Interviewer: The target is a Cupin type-2 domain-containing protein from unclassified Candidatus Rokubacteria: MKWQVGQVLKSIEHRGGRVSLHFRHRDLEVMVVEVEGGSSLVDPSLWGRSSWHLVLQGQAAFHLGNTRWELLPEESVTVDSSTPYTIVNLSPERLRLLSIVRGGSPEVEGR

The starting nanobody, numbered sequentially, is: QVQLVESGGGLVRTGGSLRLSCAASGSLDGNHFFKWYRQAPGLQREWIATIFQDGGAYYASSVEGRFTGSRENEETVYLYLNNLEPEDTAVYYCEVFFPDTAESYWGQGTQVTVSS

Predicted starting complex, target first:
């Protein structure tokens, strides 16, 4: 099934940004995250979930506690922390991320 | 509640320089970082700089190379405006953002006017 540009399952507007759900299957979700130039985006629905984020456009910082991970286009980060985090746009153009998110916390392997 | 006060604005000639300051009331608890914005008459507010708690600074391309942000201490940041042009005329605002709680606070702004 082909999805055209701008077709999303749902979209959530935040001050300074938007999160658009493009694909969902079971606990797996594929999103595009957009943050206006210089703005910061907080989406608590992302916290406590395993996620991977790829920068498509712009420059990002992922700010978790005392840690800041800075990302250029084609760089990515995995977040698997219950610590609240903020996505900061470090550029004047719109930041765009491809985000892949799974529901629930990672299971602890007994072995 | 956090109150921010910007200062250092004024009238300056083209090519001149100013130093803006942004000071918070009392101590700031927890992780935070500052942002600078400006708003010219009839235009939308424009992001111009972010200054992180560790002093790392990032700039909009419109001001990079001319403006420099620095942190004096946990509660005070500066923005050095160099080689000013009439297009830099605006009210300059600072914001402090607390990433752990997603709270932000704004100052009242300070006017910068650049004459030909």
């Amino acid at each position: 099934m082909k999805w055209q540009v701008g077709q999303v399952l749902k979209s959530i507007e935040h001050r300074g940004g938007r999160v658009s759900l493009h694909f969902r299957h079971r606990d797996l979700e594929v999103m595009v995250v957009e943050v206006e130039g210089g703005s910061s985006l907080v989406d608590p629905s992302l916290w406590g979930r395993s996620s991977w984020h790829l920068v498509l456009q712009g420059q990002a910082a992922f700010h978790l506690g005392n840690t800041r991970w800075e990302l250029l286009p084609e760089e990515s980060v995995t977040v698997d922390s219950s610590t609240p985090y903020t996505i900061v746009n470090l550029s004047p153009e719109r930041l765009r991320l491809l985000s892949i998110v799974r529901g629930g916390s990672p299971e602890v392997e007994g072995r | 509640q956090v109150q921010l006060v910007e200062s250092g604005g004024g009238l300056v000639r083209t090519g001149g320089s100013l130093r803006l300051s942004c000071a918070a009331s009392g101590s700031l608890d927890g992780n935070h970082f500052f942002k600078w914005y400006r708003q010219a008459p009839g235009l939308q507010r424009e992001w111009i700089a972010t200054i992180f708690q560790d002093g790392g600074a990032y700039y909009a391309s419109s001001v990079e190379g001319r403006f420099t942000g620095s942190r004096e201490n946990e509660e005070t940041v500066y923005l050095y405006l160099n080689n000013l042009e009439p297009e830099d005329t605006a009210v300059y605002y600072c914001e402090v953002f607390f990433p752990d709680t997603a709270e932000s606070y704004w100052g009242q702004g300070t006017q910068v006017t650049v004459s030909s």

Designer: All structures and binding changes here are computed predictions, not laboratory measurements.

Interviewer: Do the binder substitutions N to F at position 31, F to Y at 33 and D to N at 100 strengthen, weaken or preserve binding?

Designer: They strengthen it, by this estimate. In CDR1, F31 trades a hydrogen bond to the target's G65 backbone for packing against its H63, N66 and R68. Y33 keeps its ring contacts and adds hydrogen bonds to target H63 and R68, while N100 in CDR3 takes over the G65 bond. The pose shifts, and all three substitutions enter the parent sequence, their separate contributions unknown.

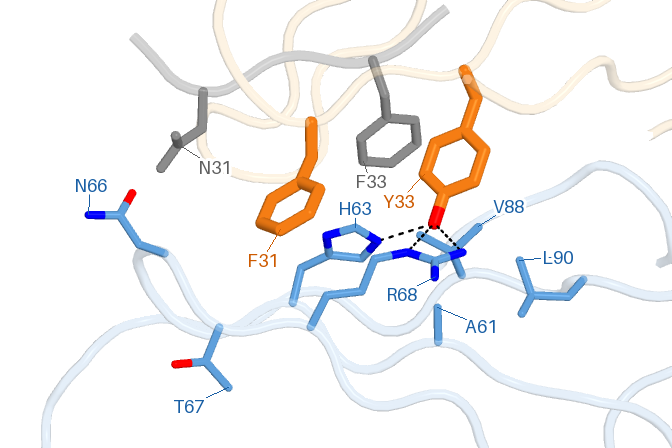
N to F at 31 and F to Y at 33 (old gray, new orange), with target H63, N66, R68 and V88 in blue. Only one of the repeated predictions is pictured each time, with dashes for its possible hydrogen bonds; a bond that most other predictions lack is treated as absent in the text.

Interviewer: What is the expected effect of F to Y at position 52 with Y to K at 59?

Designer: They are expected to diminish binding sharply. In the parent's CDR2, F52 rests on target L90 and Y59 grazes target P92. The mutant cannot be placed reliably, so contacts offer no explanation.

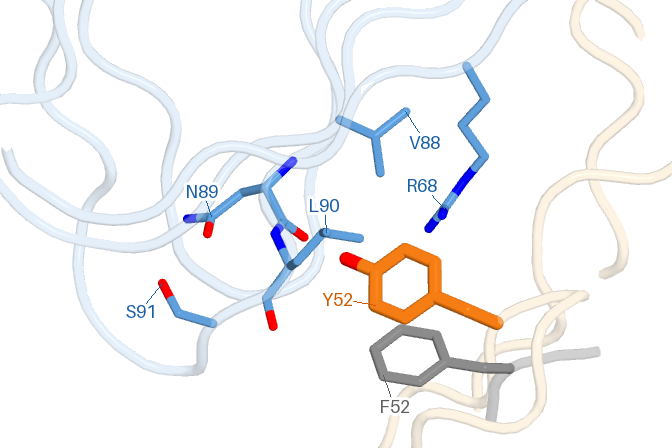
F to Y at 52, overlaid on the parent's pose near target R68 and L90.

Interviewer: Is F to Q at position 31 with Y to L at 33 better, worse or the same?

Designer: Far worse, as modelled. Q31 hydrogen-bonds to target H63 and N66, but L33 only brushes target V88, losing tyrosine's hydrogen bonds. This patch seems to favor rings.

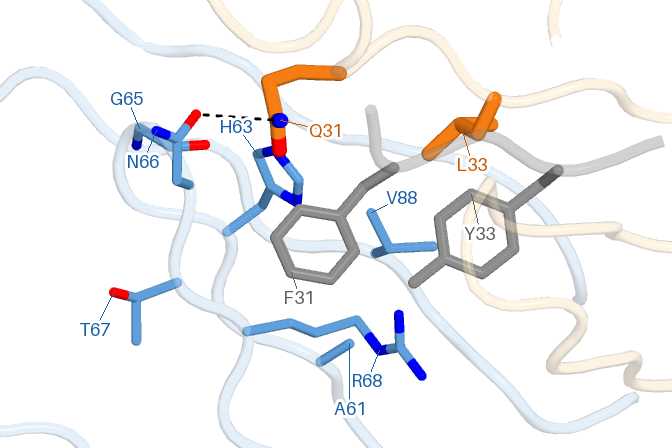
F to Q at 31 and Y to L at 33, near target H63, N66 and V88.

Interviewer: Should D to F at position 29 with F to D at 52 increase affinity?

Designer: No, a decrease is expected. D52 leaves target L90 for a salt bridge with R68, but approaches the target's negative E70. Position 29 makes no lasting contact either way, yet binder F31 loses its packing. Either substitution could be responsible.

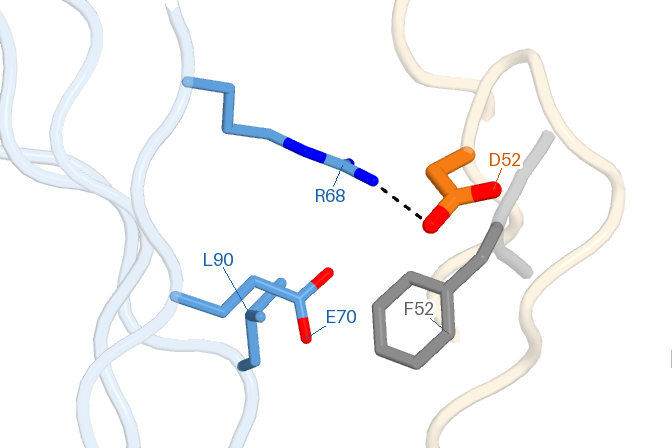
F to D at 52, near target R68, E70 and L90.

Interviewer: How does K to N at position 35 with P to L at 99 compare with the parent sequence?

Designer: It is predicted to fall far short, with no dependable pose. The parent's K35 hydrogen-bonds to the target's G38 backbone, which asparagine may not reach. P99 lies against target H63 and T86, its backbone bonding to T86.

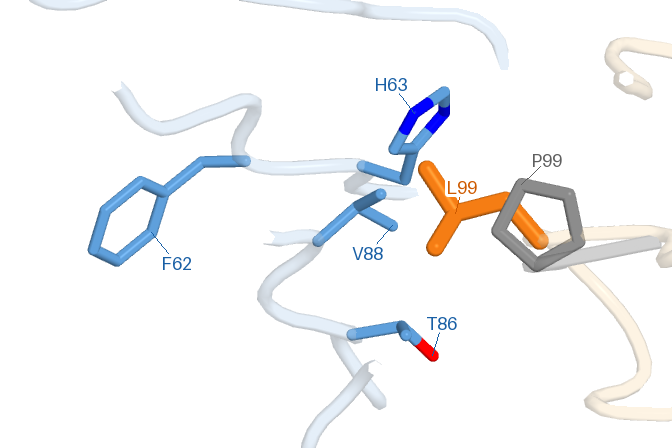
P to L at 99, overlaid on the parent's pose near target H63 and T86.

Interviewer: What is your estimate for K to L at position 35 with Y to M at 59?

Designer: Much weaker binding, by this estimate. Placement is uncertain, but leucine cannot donate lysine's hydrogen bond to target G38, which may matter.

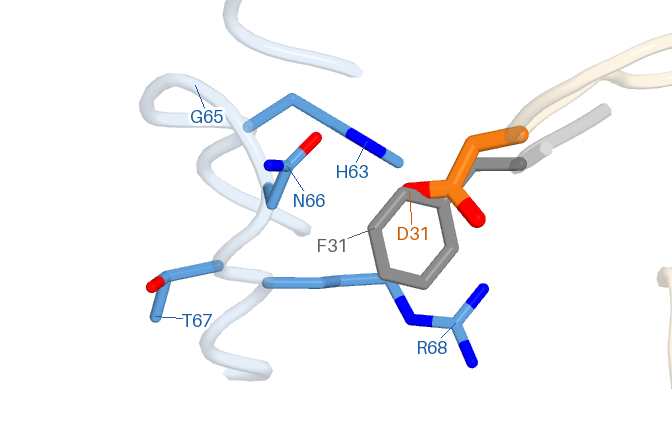
F to D at 31, near target H63, N66 and R68.

Interviewer: That answer concerns positions 35 and 59. What should we expect of F to D at position 31, F to L at 52 and Y to E at 58, the mutant preceding it?

Designer: Diminished binding is expected. D31 hydrogen-bonds to target H63 but loses the packing against N66 and R68. L52 and E58 only skim target L90, where both rings rested, Y58 also covering target S91 and P92. Lost packing is a plausible cause. Neither this mutant nor K to L at 35 with Y to M at 59 is kept.

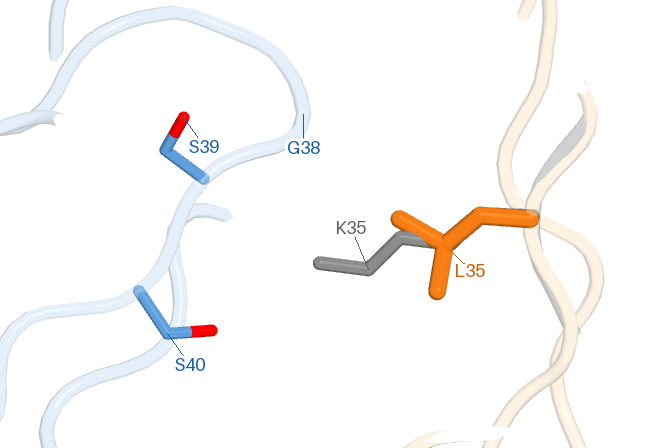
K to L at 35, overlaid on the parent's pose near target G38 and S40.

Interviewer: Is Y to R at position 59 with P to A at 99 better or worse?

Designer: Far worse in prediction, without a trustworthy pose. Alanine lacks the rigid ring that meets target H63 and T86, though the new charge at 59 could also contribute.

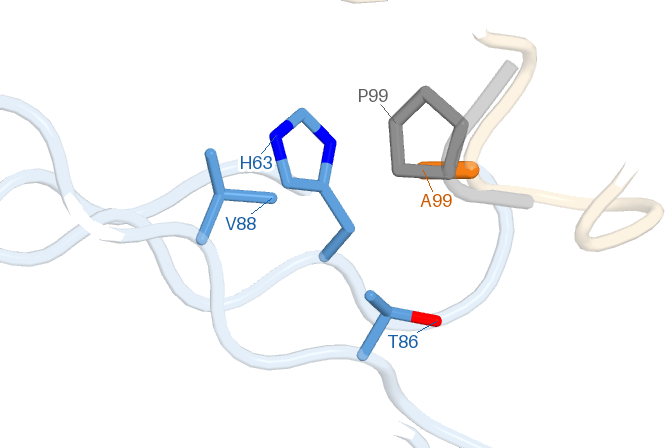
P to A at 99, overlaid on the parent's pose near target H63 and T86.

Interviewer: Would F to G at position 31 with Y to W at 58 raise affinity?

Designer: No, a large decrease is expected, and no clear pose emerges. Glycine removes a packing ring, while tryptophan might crowd target L90 through P92.

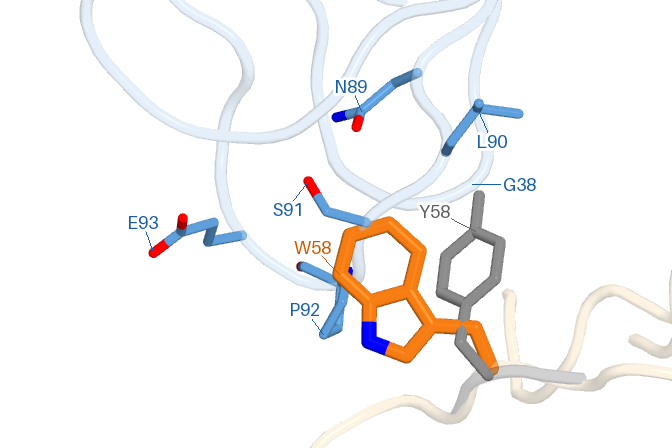
Y to W at 58, overlaid on the parent's pose near target L90, S91 and P92.

Interviewer: How does Y to H at position 33 with K to R at 35 compare?

Designer: Its predicted affinity falls far short, and its placement is unreliable. Keeping a ring and a positive charge apparently isn't enough; hydrogen-bond geometry may matter.

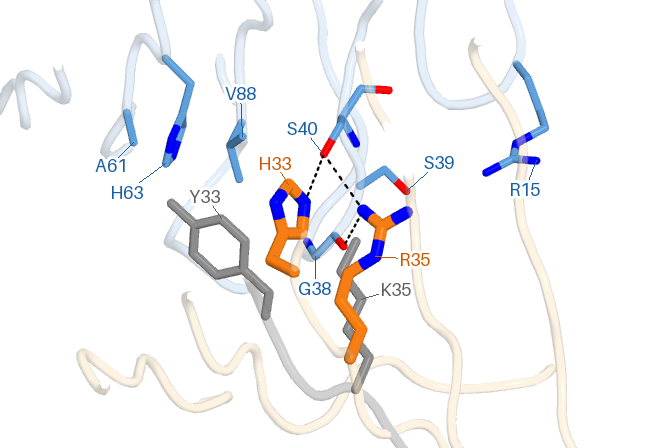
Y to H at 33 and K to R at 35, near target G38, S40, H63 and V88.

Interviewer: Does F to M at position 34 with A to T at 57 strengthen or weaken binding?

Designer: It weakens it greatly, by this estimate, leaving no convincing pose. Neither parent residue steadily touches the target, so contacts don't explain this.

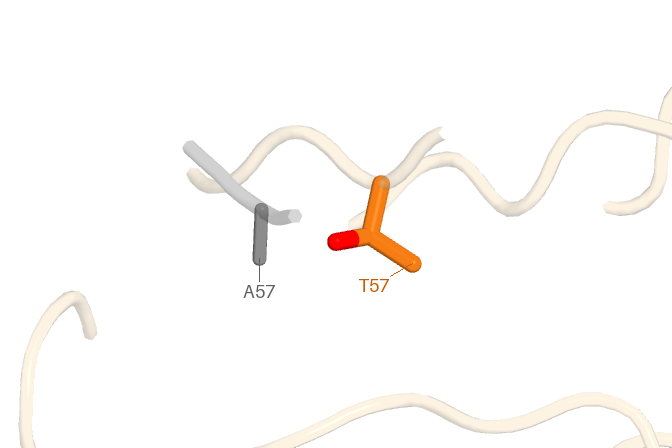
A to T at 57, with no target residue close enough to draw.

Interviewer: What is expected from K to R at position 35, Y to F at 58 and F to Q at 97?

Designer: Greatly diminished binding is expected, with the pose unresolved. The parent's F97 lies against target S40 and T86. Losing that ring may hurt, but so may the other substitutions.

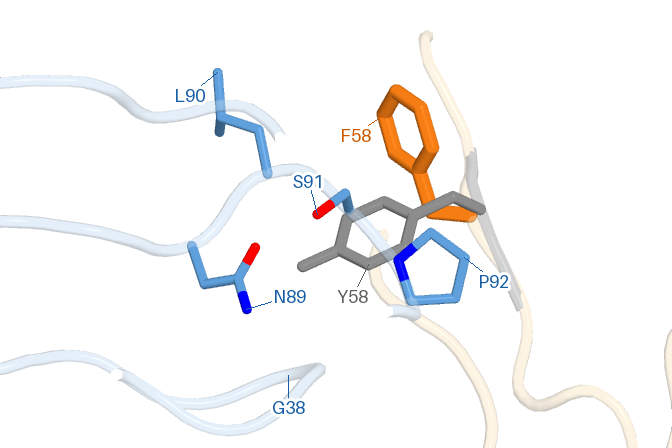
Y to F at 58, overlaid on the parent's pose near target L90 and P92.

Interviewer: Is Y to Q at position 33 with Y to L at 59 better, worse or the same?

Designer: Far worse, as modelled, and it cannot be placed with confidence. Glutamine can hydrogen-bond, but probably cannot reproduce tyrosine's packing across target H63, V88 and L90.

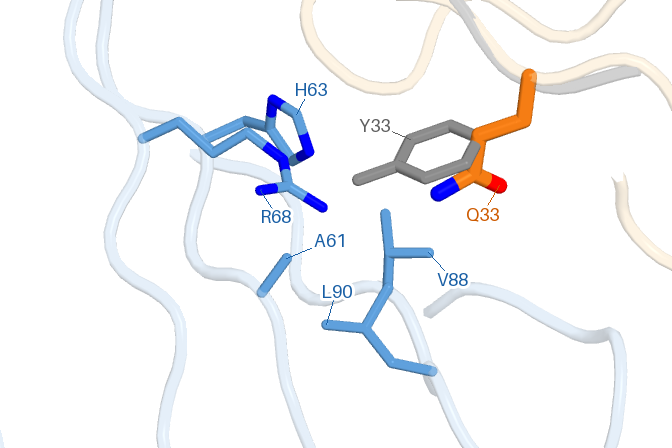
Y to Q at 33, overlaid on the parent's pose near target H63, R68 and V88.

Interviewer: Is F to D at position 52 with G to R at 56 expected to increase affinity?

Designer: Yes, a large increase is expected, and both join the parent sequence. D52 exchanges packing against target L90 for a salt bridge with R68. R56 pairs with target E70, where glycine had no steady contact. Since D52 also appears in a poorer mutant, I infer that R56 offsets its repulsion from E70.

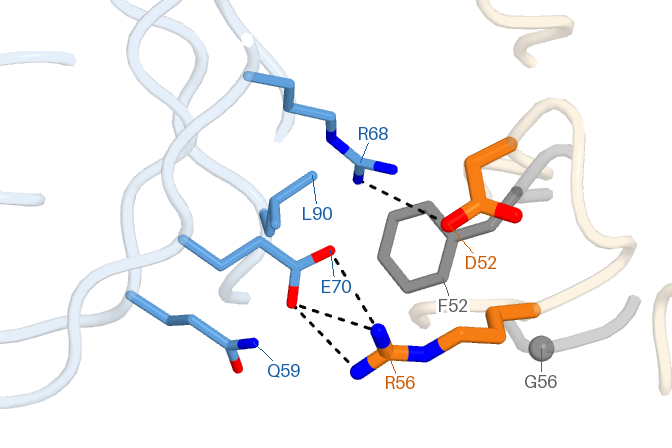
F to D at 52 and G to R at 56, near target R68 and E70.

Interviewer: How does D to S at position 54 with Y to L at 58 compare with this parent?

Designer: It matches it closely in prediction, so the parent stays. L58 extends the packing from target L90 to S91 and P92. S54 loses a glancing contact with target R68, and binder D52 loses its salt bridge, so gains and losses may cancel.

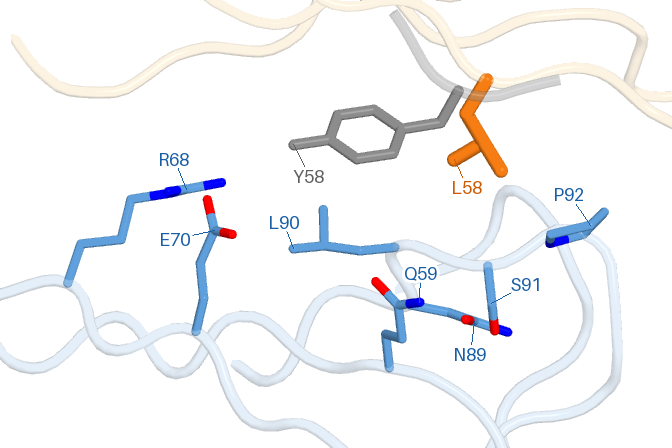
Y to L at 58, near target L90, S91 and P92.

Interviewer: What is your estimate for F to E at position 31 with Y to K at 58?

Designer: Predicted binding is much weaker. E31 forms a salt bridge with target R68 but gives up N66 and T67, and binder Y33 loses its hold on R68. K58 scarcely reaches target L90. The charge pair seemingly cannot repay these losses.

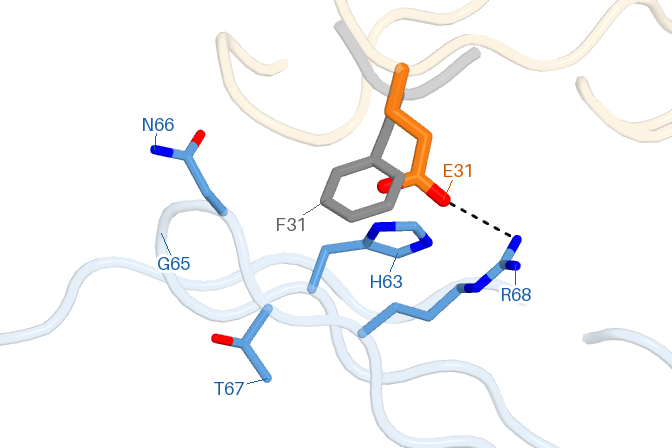
F to E at 31, near target H63, N66, T67 and R68.

Interviewer: Which design is best overall?

Designer: The one carrying F31, Y33, D52, R56 and N100, predicted to bind far better than the start, with a confidently modelled interface: QVQLVESGGGLVRTGGSLRLSCAASGSLDGFHYFKWYRQAPGLQREWIATIDQDGRAYYASSVEGRFTGSRENEETVYLYLNNLEPEDTAVYYCEVFFPNTAESYWGQGTQVTVSS

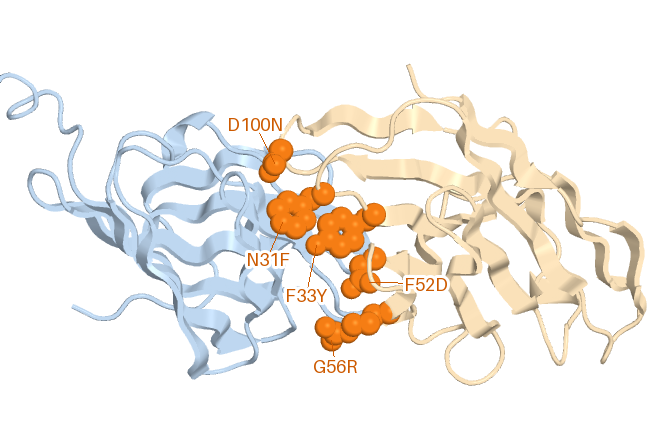
The final complex, target pale blue and binder pale orange, with side chains that differ from the start as orange spheres.

Interviewer: What does this target want from a binder?

Designer: The predictions favor phenylalanine at 31 and tyrosine at 33 around target H63 and R68, plus an acid at 52 and a base at 56 facing target R68 and E70. They favor K35 and N100 bonding to the target backbone, with W47, F97 and P99 supplying packing. Position 58 appears to suit tyrosine or leucine against target L90.

They disfavor mutants that remove the rings at 31 or 33, put charge at 58, or replace K35 or Y59. These substitutions always come in groups, so each single-position preference remains an inference.